Student: The target is the UPF0235 protein Mmar10_0052 from Alphaproteobacteria: MISVSSDAIAVQVRLAPGASRDCLAGSQADAAERHYLVARVRAIPEKGKANAALIALLARQLGIPKRDIDVIRGATSRMKTVRISANGPEQDRIVAQLEAFADERTPD

The starting nanobody is: EVQLVESGGGLVQPGRSLTLSCAASGFISDLAFLGWYRQAPGKQRELVAAIFGEKTYYADSVKGRFTISRDNAKNSIYLQMNSLRPEDTALYYCAAAMYYDRDYYWGQGTQVTVSS

Here is the predicted structure of the unmutated complex.
Amino acid sequence: MISVSSDAIAVQVRLAPGASRDCLAGSQADAAERHYLVARVRAIPEKGKANAALIALLARQLGIPKRDIDVIRGATSRMKTVRISANGPEQDRIVAQLEAFADERTPD
Amino acid sequence: EVQLVESGGGLVQPGRSLTLSCAASGFISDLAFLGWYRQAPGKQRELVAAIFGEKTYYADSVKGRFTISRDNAKNSIYLQMNSLRPEDTALYYCAAAMYYDRDYYWGQGTQVTVSS
């Protein structure tokens, strides 16, 4: 679900567009035992709108600028890879935040 | 600007407890992140415990033994360390980050030494 390099964090995300609210909603596993962070966004699944909403949601929840967050795989898919630019102690903090969101279940 | 000053470190025997304190010069309620890092000699600095929003984080090595808390009225955060082990010996740093700020504010550190 989360992988770390010297200057970035990659997180696997399952995006649910058209939701009642924007939130991070725990994690799910696929049939291959791969885990995904679940993100719900109100934005409809039109090109770019759902991705922009995902970036904005992550920026707010992590407290980091949008410019440090990119969708690098799955731009037209609900299963996405998101890259977060970070190094040093910031990586540790962001990984901790993402793991905390993955452990939470939000009923919405 | 936020300035952070740690206290409460010391030399203790294994199995004992310590409480670390971190006093802040600015409002900590406006921070995206508050945490304790530690660094043992020859090792990388590691995040031990953190508060972000209404959630807390603990490293696996300290779960069930350490508790992070904050007191906004005293502008302080605390790390309660129970059942201390020799491997907890490290320099402990308080750290903070503002929302949307890439820079961290660090204390100077307080030494915890656990030895019989």

Tutor: All structures and binding outcomes here are computed predictions, not experimental measurements.

Student: Is binding lower or higher after F33E?

Tutor: Far lower, the prediction says, so the starting design remains the parent. The binder's Phe33, in CDR1, rests against target Arg93. Glutamate could in principle pair with that arginine, yet the variant has no reliable docked position, which suggests the ring matters more than an opposite charge.

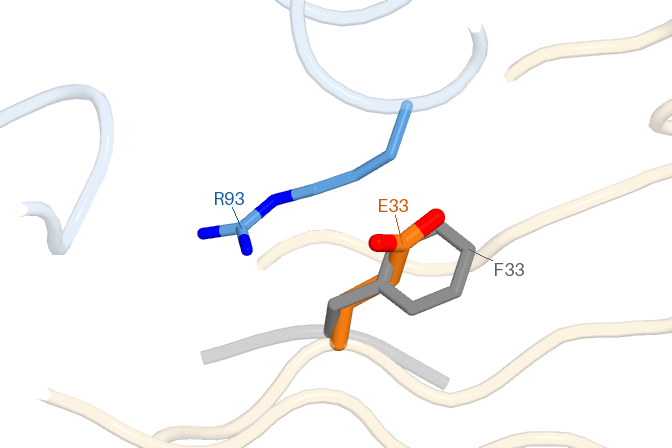
F33E overlaid on the parent's pose near target Arg93, with the old side chain gray, the new one orange and target residues blue. Only one of the repeated predictions is pictured each time, with dashes for its possible hydrogen bonds; only those that persist from model to model count as bonds in the text.

Student: Describe how the Y99T variant binds compared with the parent.

Tutor: It is predicted to bind about as well, and the parent stays. Tyr99 in CDR3 lies against Gly63 in a target loop, while threonine only grazes it. That ring contact seems to contribute little.

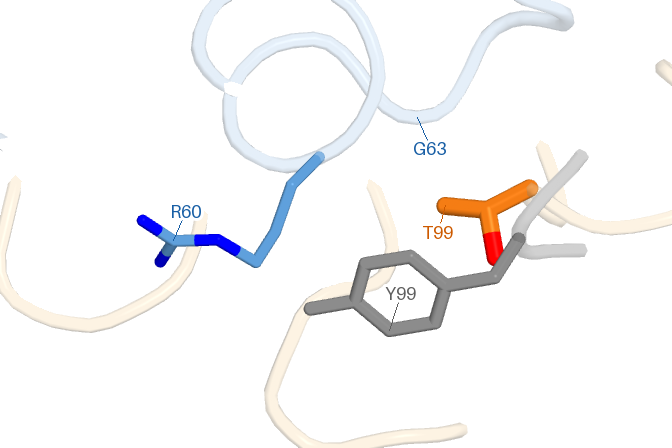
Y99T beside target Arg60 and Gly63.

Student: Should I expect K55R+M98R+R102P to boost binding?

Tutor: Yes, a boost is predicted, and this becomes the parent. In CDR2, Arg55 keeps lysine's contact with target Phe101 and its salt bridge to Glu104. In CDR3, Arg98 brushes target Gly63 as methionine did. Pro102 gives up arginine's contact with target Pro65 and its salt bridges to Asp68 and Glu90, hardly reaching the latter. The binder's Tyr104 gains a hydrogen bond to the backbone of target Pro89. Proline may stiffen the loop, but no single replacement can take the credit.

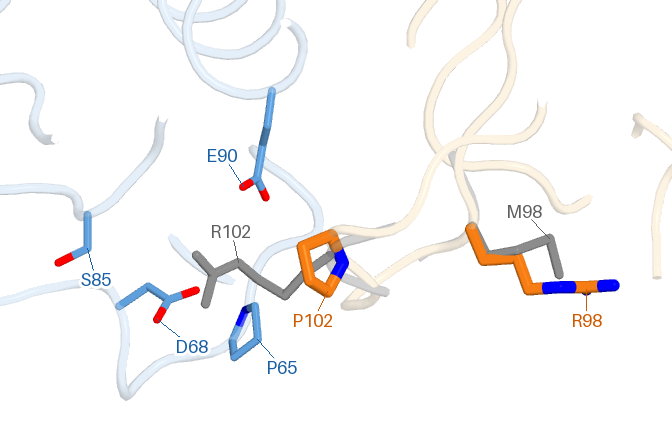
R102P and M98R with target Pro65, Asp68, Ser85 and Glu90.

Student: In which direction does Y57W push binding?

Tutor: Upward in the prediction, so it is carried forward. Tryptophan at this CDR2 position keeps tyrosine's contact with Ala96 on a target helix and adds a hydrogen bond to nearby Glu99. Its broad ring and NH donor plausibly suit a small nonpolar residue beside an acid.

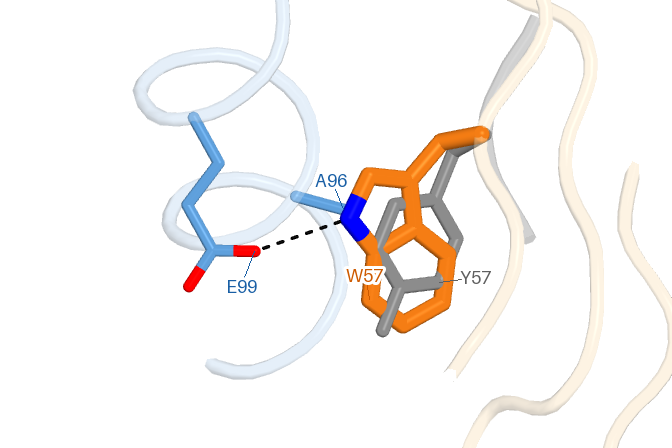
Y57W with target Ala96 and Glu99.

Student: Does W57R leave binding lower or higher?

Tutor: Predicted binding is much lower, so Trp57 stays. Arginine makes salt bridges with target Glu99 and Asp103 but leaves Ala96. Those charge pairs apparently cannot substitute for a ring against the helix.

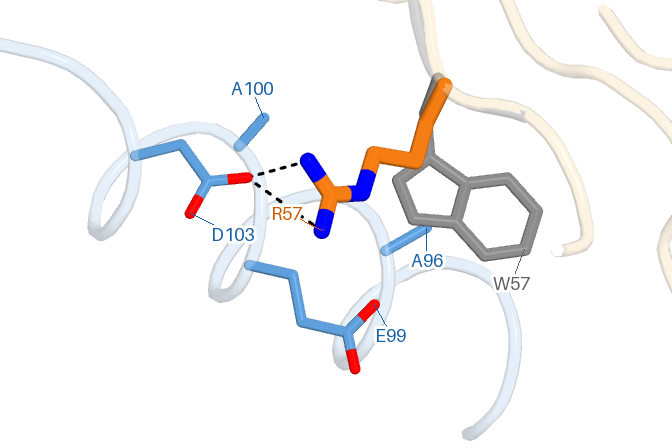
W57R with target Ala96, Glu99, Ala100 and Asp103.

Student: How does F33E compare when made in the current parent?

Tutor: It is again modelled as binding far more weakly, and is dropped. The binder's Phe33 still leans on target Arg93, and with glutamate no convincing complex emerges. The replacements adopted since do not make up for the ring.

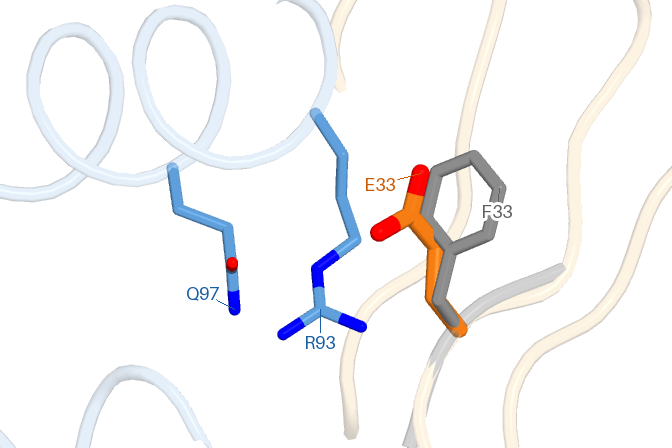
F33E overlaid on the parent's pose near target Arg93 and Gln97.

Student: Is Y99L likely to strengthen binding?

Tutor: No, expect essentially no change, and the parent stands. Here the binder's Tyr99 only skims target Gly63, as does leucine. Binder Tyr104 gains a hydrogen bond to target Arg93, without evident benefit.

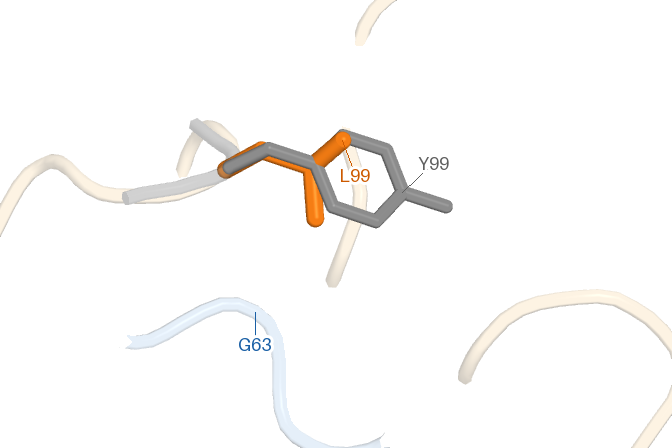
Y99L beside target Gly63.

Student: Which way does F52W move binding?

Tutor: Upward, as computed, giving a new parent. Phe52 in CDR2 lies across target Ala96, Gln97 and Ala100. Tryptophan keeps Gln97 and Ala100 but loses Ala96, while binder Tyr104 settles against target Arg93. The larger ring may fit the helix surface better, though the contacts alone do not establish why.

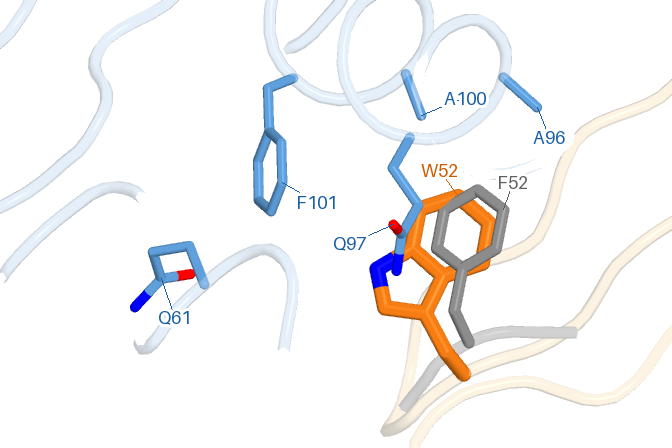
F52W with target Gln61, Ala96, Gln97, Ala100 and Phe101.

Student: Is binding lower or higher after W52Q+R55K+W57N?

Tutor: Far lower by prediction, so the parent is kept. In its CDR2, Trp52 meets target Gln97 and Ala100, Arg55 meets target Phe101 and Glu104, and Trp57 meets target Ala96 and Glu99. The variant cannot be placed reliably. Since lysine made the same contacts as Arg55 earlier, trading both rings for smaller amides is the likelier cause, although the effects are not separated.

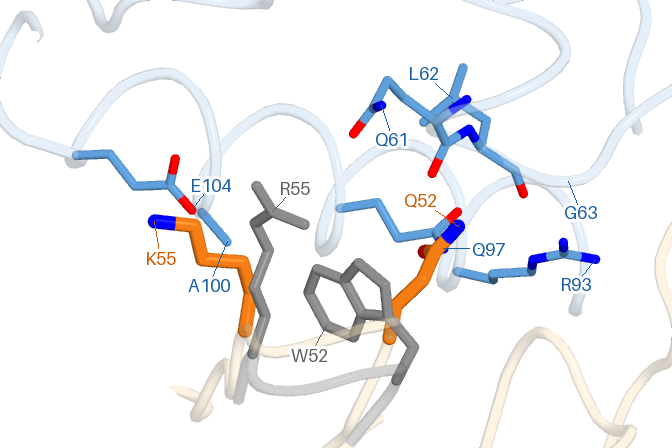
W52Q and R55K overlaid on the parent's pose, with target residues including Gln97, Ala100 and Glu104.

Student: Describe how Y99R+D101N+P102Y binds relative to the parent.

Tutor: It is predicted to bind more weakly, and is set aside. In CDR3, Arg99 swaps tyrosine's contact with target Gly63 for a hydrogen bond to the backbone of target Arg60. Asn101 loses aspartate's faint touch on target Gly63 and Arg93. Tyr102 reaches further than proline, meeting target Pro65, Asp68 and Glu90 and hydrogen bonding to Asp68. These contacts do not explain the decline or single out a replacement.

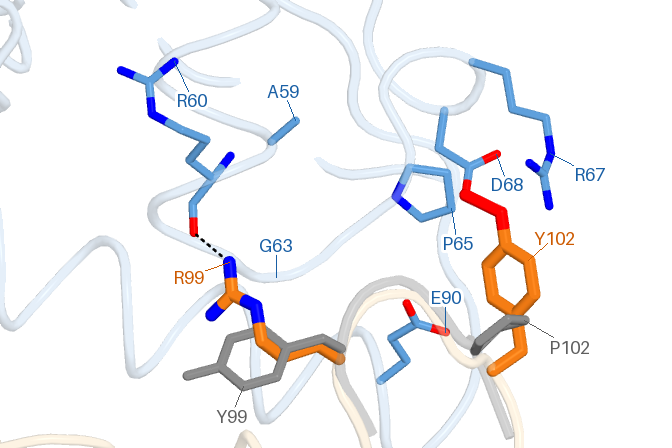
P102Y and Y99R with target residues including Arg60, Gly63, Pro65, Asp68 and Glu90.

Student: Should I expect a boost from R55H?

Tutor: No, expect about the same binding, so Arg55 stays. Histidine still lies against target Phe101 and Glu104, with a hydrogen bond in place of the salt bridge, and binder Trp52 also reaches Phe101. A polar partner for Glu104 may be enough without a full charge.

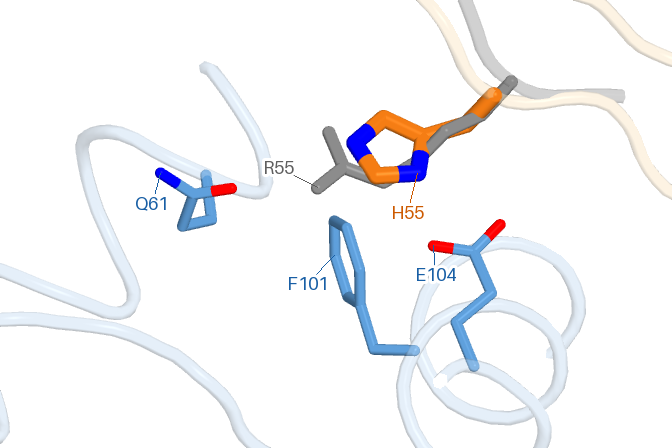
R55H with target Gln61, Phe101 and Glu104.

Student: In which direction does F33R push binding?

Tutor: Sharply downward in the prediction, leaving the parent unchanged. The binder's Phe33 now sits against target Arg93 and Gln97, whereas the arginine variant finds no dependable placement. Repulsion from Arg93 could contribute, but glutamate also fares badly, so losing the nonpolar ring is the simpler explanation.

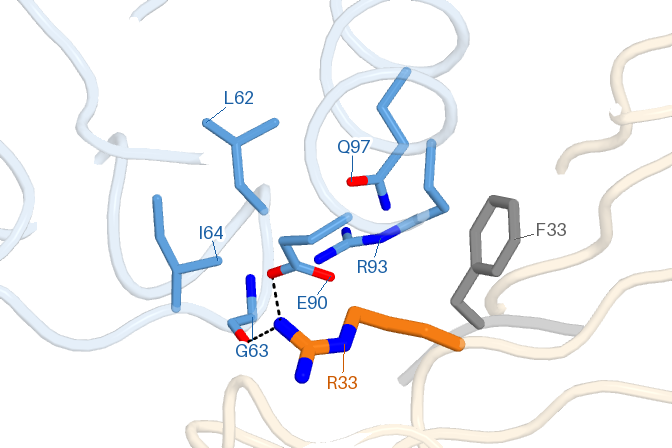
F33R with target residues including Glu90, Arg93 and Gln97.

Student: Is binding lower or higher with P102D?

Tutor: Lower, as modelled, so Pro102 stays in CDR3. Proline scarcely reaches target Glu90. Aspartate meets target Pro65 and forms a salt bridge with Arg67, but comes close to the negative Asp68. Binder Tyr100 gains contact with target Arg60, while binder Tyr104 loses its packing against target Pro89. Charge repulsion or a looser loop may outweigh the new salt bridge.

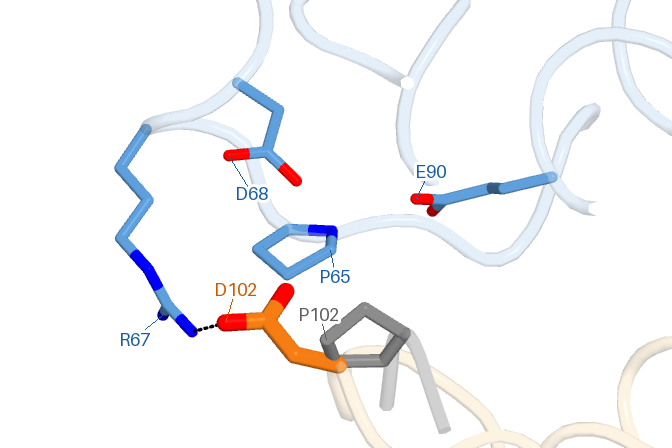
P102D with target Pro65, Arg67, Asp68 and Glu90.

Student: How does the W57K variant compare with the parent?

Tutor: Its predicted binding is far weaker, and Trp57 is retained. Lysine keeps the contact with target Ala96 and replaces the hydrogen bond to Glu99 with salt bridges to target Glu99 and Asp103. Together with the arginine result, this suggests the site needs a broad aromatic face, and that merely touching Ala96 is insufficient.

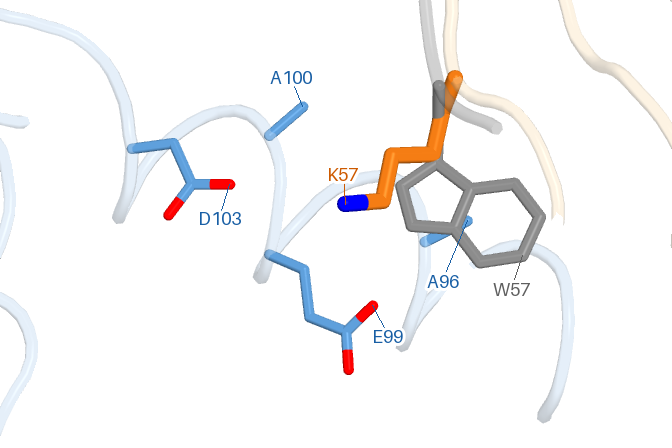
W57K with target Ala96, Glu99, Ala100 and Asp103.

Student: Should A97E boost binding?

Tutor: No, expect a decline, so the parent stands. Ala97 in CDR3 just brushes target Arg93. Glutamate forms a salt bridge with it, but also approaches the like charge of target Glu90. Binder Tyr104 loses its contact with Arg93, and framework Tyr37 shifts its hydrogen bond from the backbone of target Pro89 to Asp92. The repulsion and rearrangement probably cost more than the bridge returns.

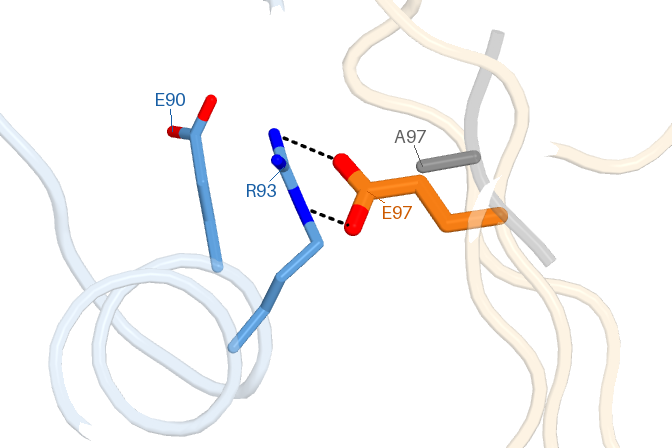
A97E with target Glu90 and Arg93.

Student: Which way does A32W push binding?

Tutor: Upward, by prediction, and it is adopted. Ala32 in CDR1 lightly touches target Gly63, Arg93 and Gln97, yet tryptophan has no consistent target contact. Elsewhere, binder Phe33 and Trp52 both gain contact with target Ala96, framework Tyr37 hydrogen bonds to target Asp92, and binder Tyr104 leaves Arg93. The benefit may be indirect, through the seating of neighbouring rings.

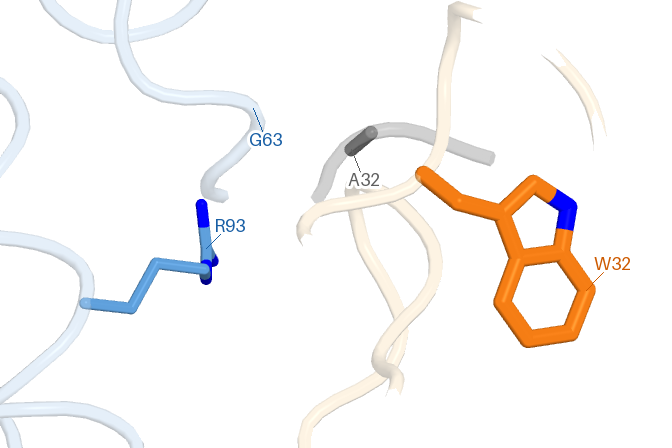
A32W with target Gly63 and Arg93.

Student: Which design is best overall?

Tutor: The one carrying A32W+F52W+K55R+Y57W+M98R+R102P, which has a confidently modelled interface and is predicted to bind far better than the start. Its sequence is: EVQLVESGGGLVQPGRSLTLSCAASGFISDLWFLGWYRQAPGKQRELVAAIWGERTWYADSVKGRFTISRDNAKNSIYLQMNSLRPEDTALYYCAAARYYDPDYYWGQGTQVTVSS

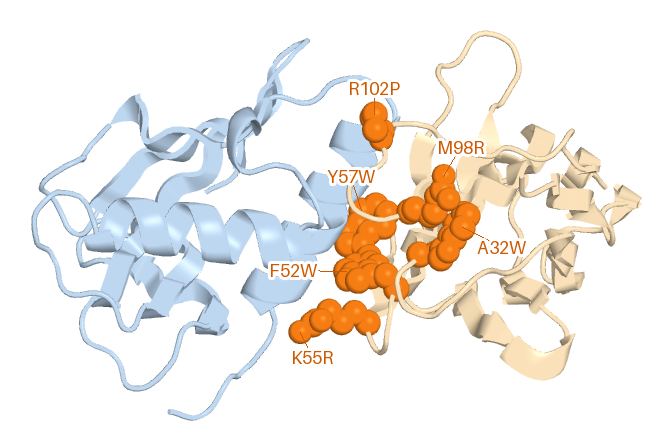
The whole final complex, with the target pale blue, the binder pale orange and side chains that differ from the start as orange spheres.

Student: What does this target want from a binder?

Tutor: The predictions favor aromatic rings along the target helix bearing Arg93, Ala96, Gln97 and Ala100: phenylalanine at binder position 33 and tryptophan at 52 and 57, the last also hydrogen bonding to target Glu99. Tryptophan at binder position 32 seems to help indirectly, and 55 accepts arginine or histidine opposite target Glu104.

In CDR3, they favor alanine over glutamate at 97 and proline over aspartate at 102, while 99 tolerates threonine or leucine. Binder Tyr100 pairs backbone to backbone with target Gly63, and binder Tyr37, Leu47, Tyr104 and Trp106 cover the target patch of Pro89, Glu90 and Asp92, though no variant tests those positions.

The predictions argue against placing acids near target Asp68 or Glu90, and above all against trading the rings at binder positions 33 and 57 for charged side chains, even where a salt bridge is available.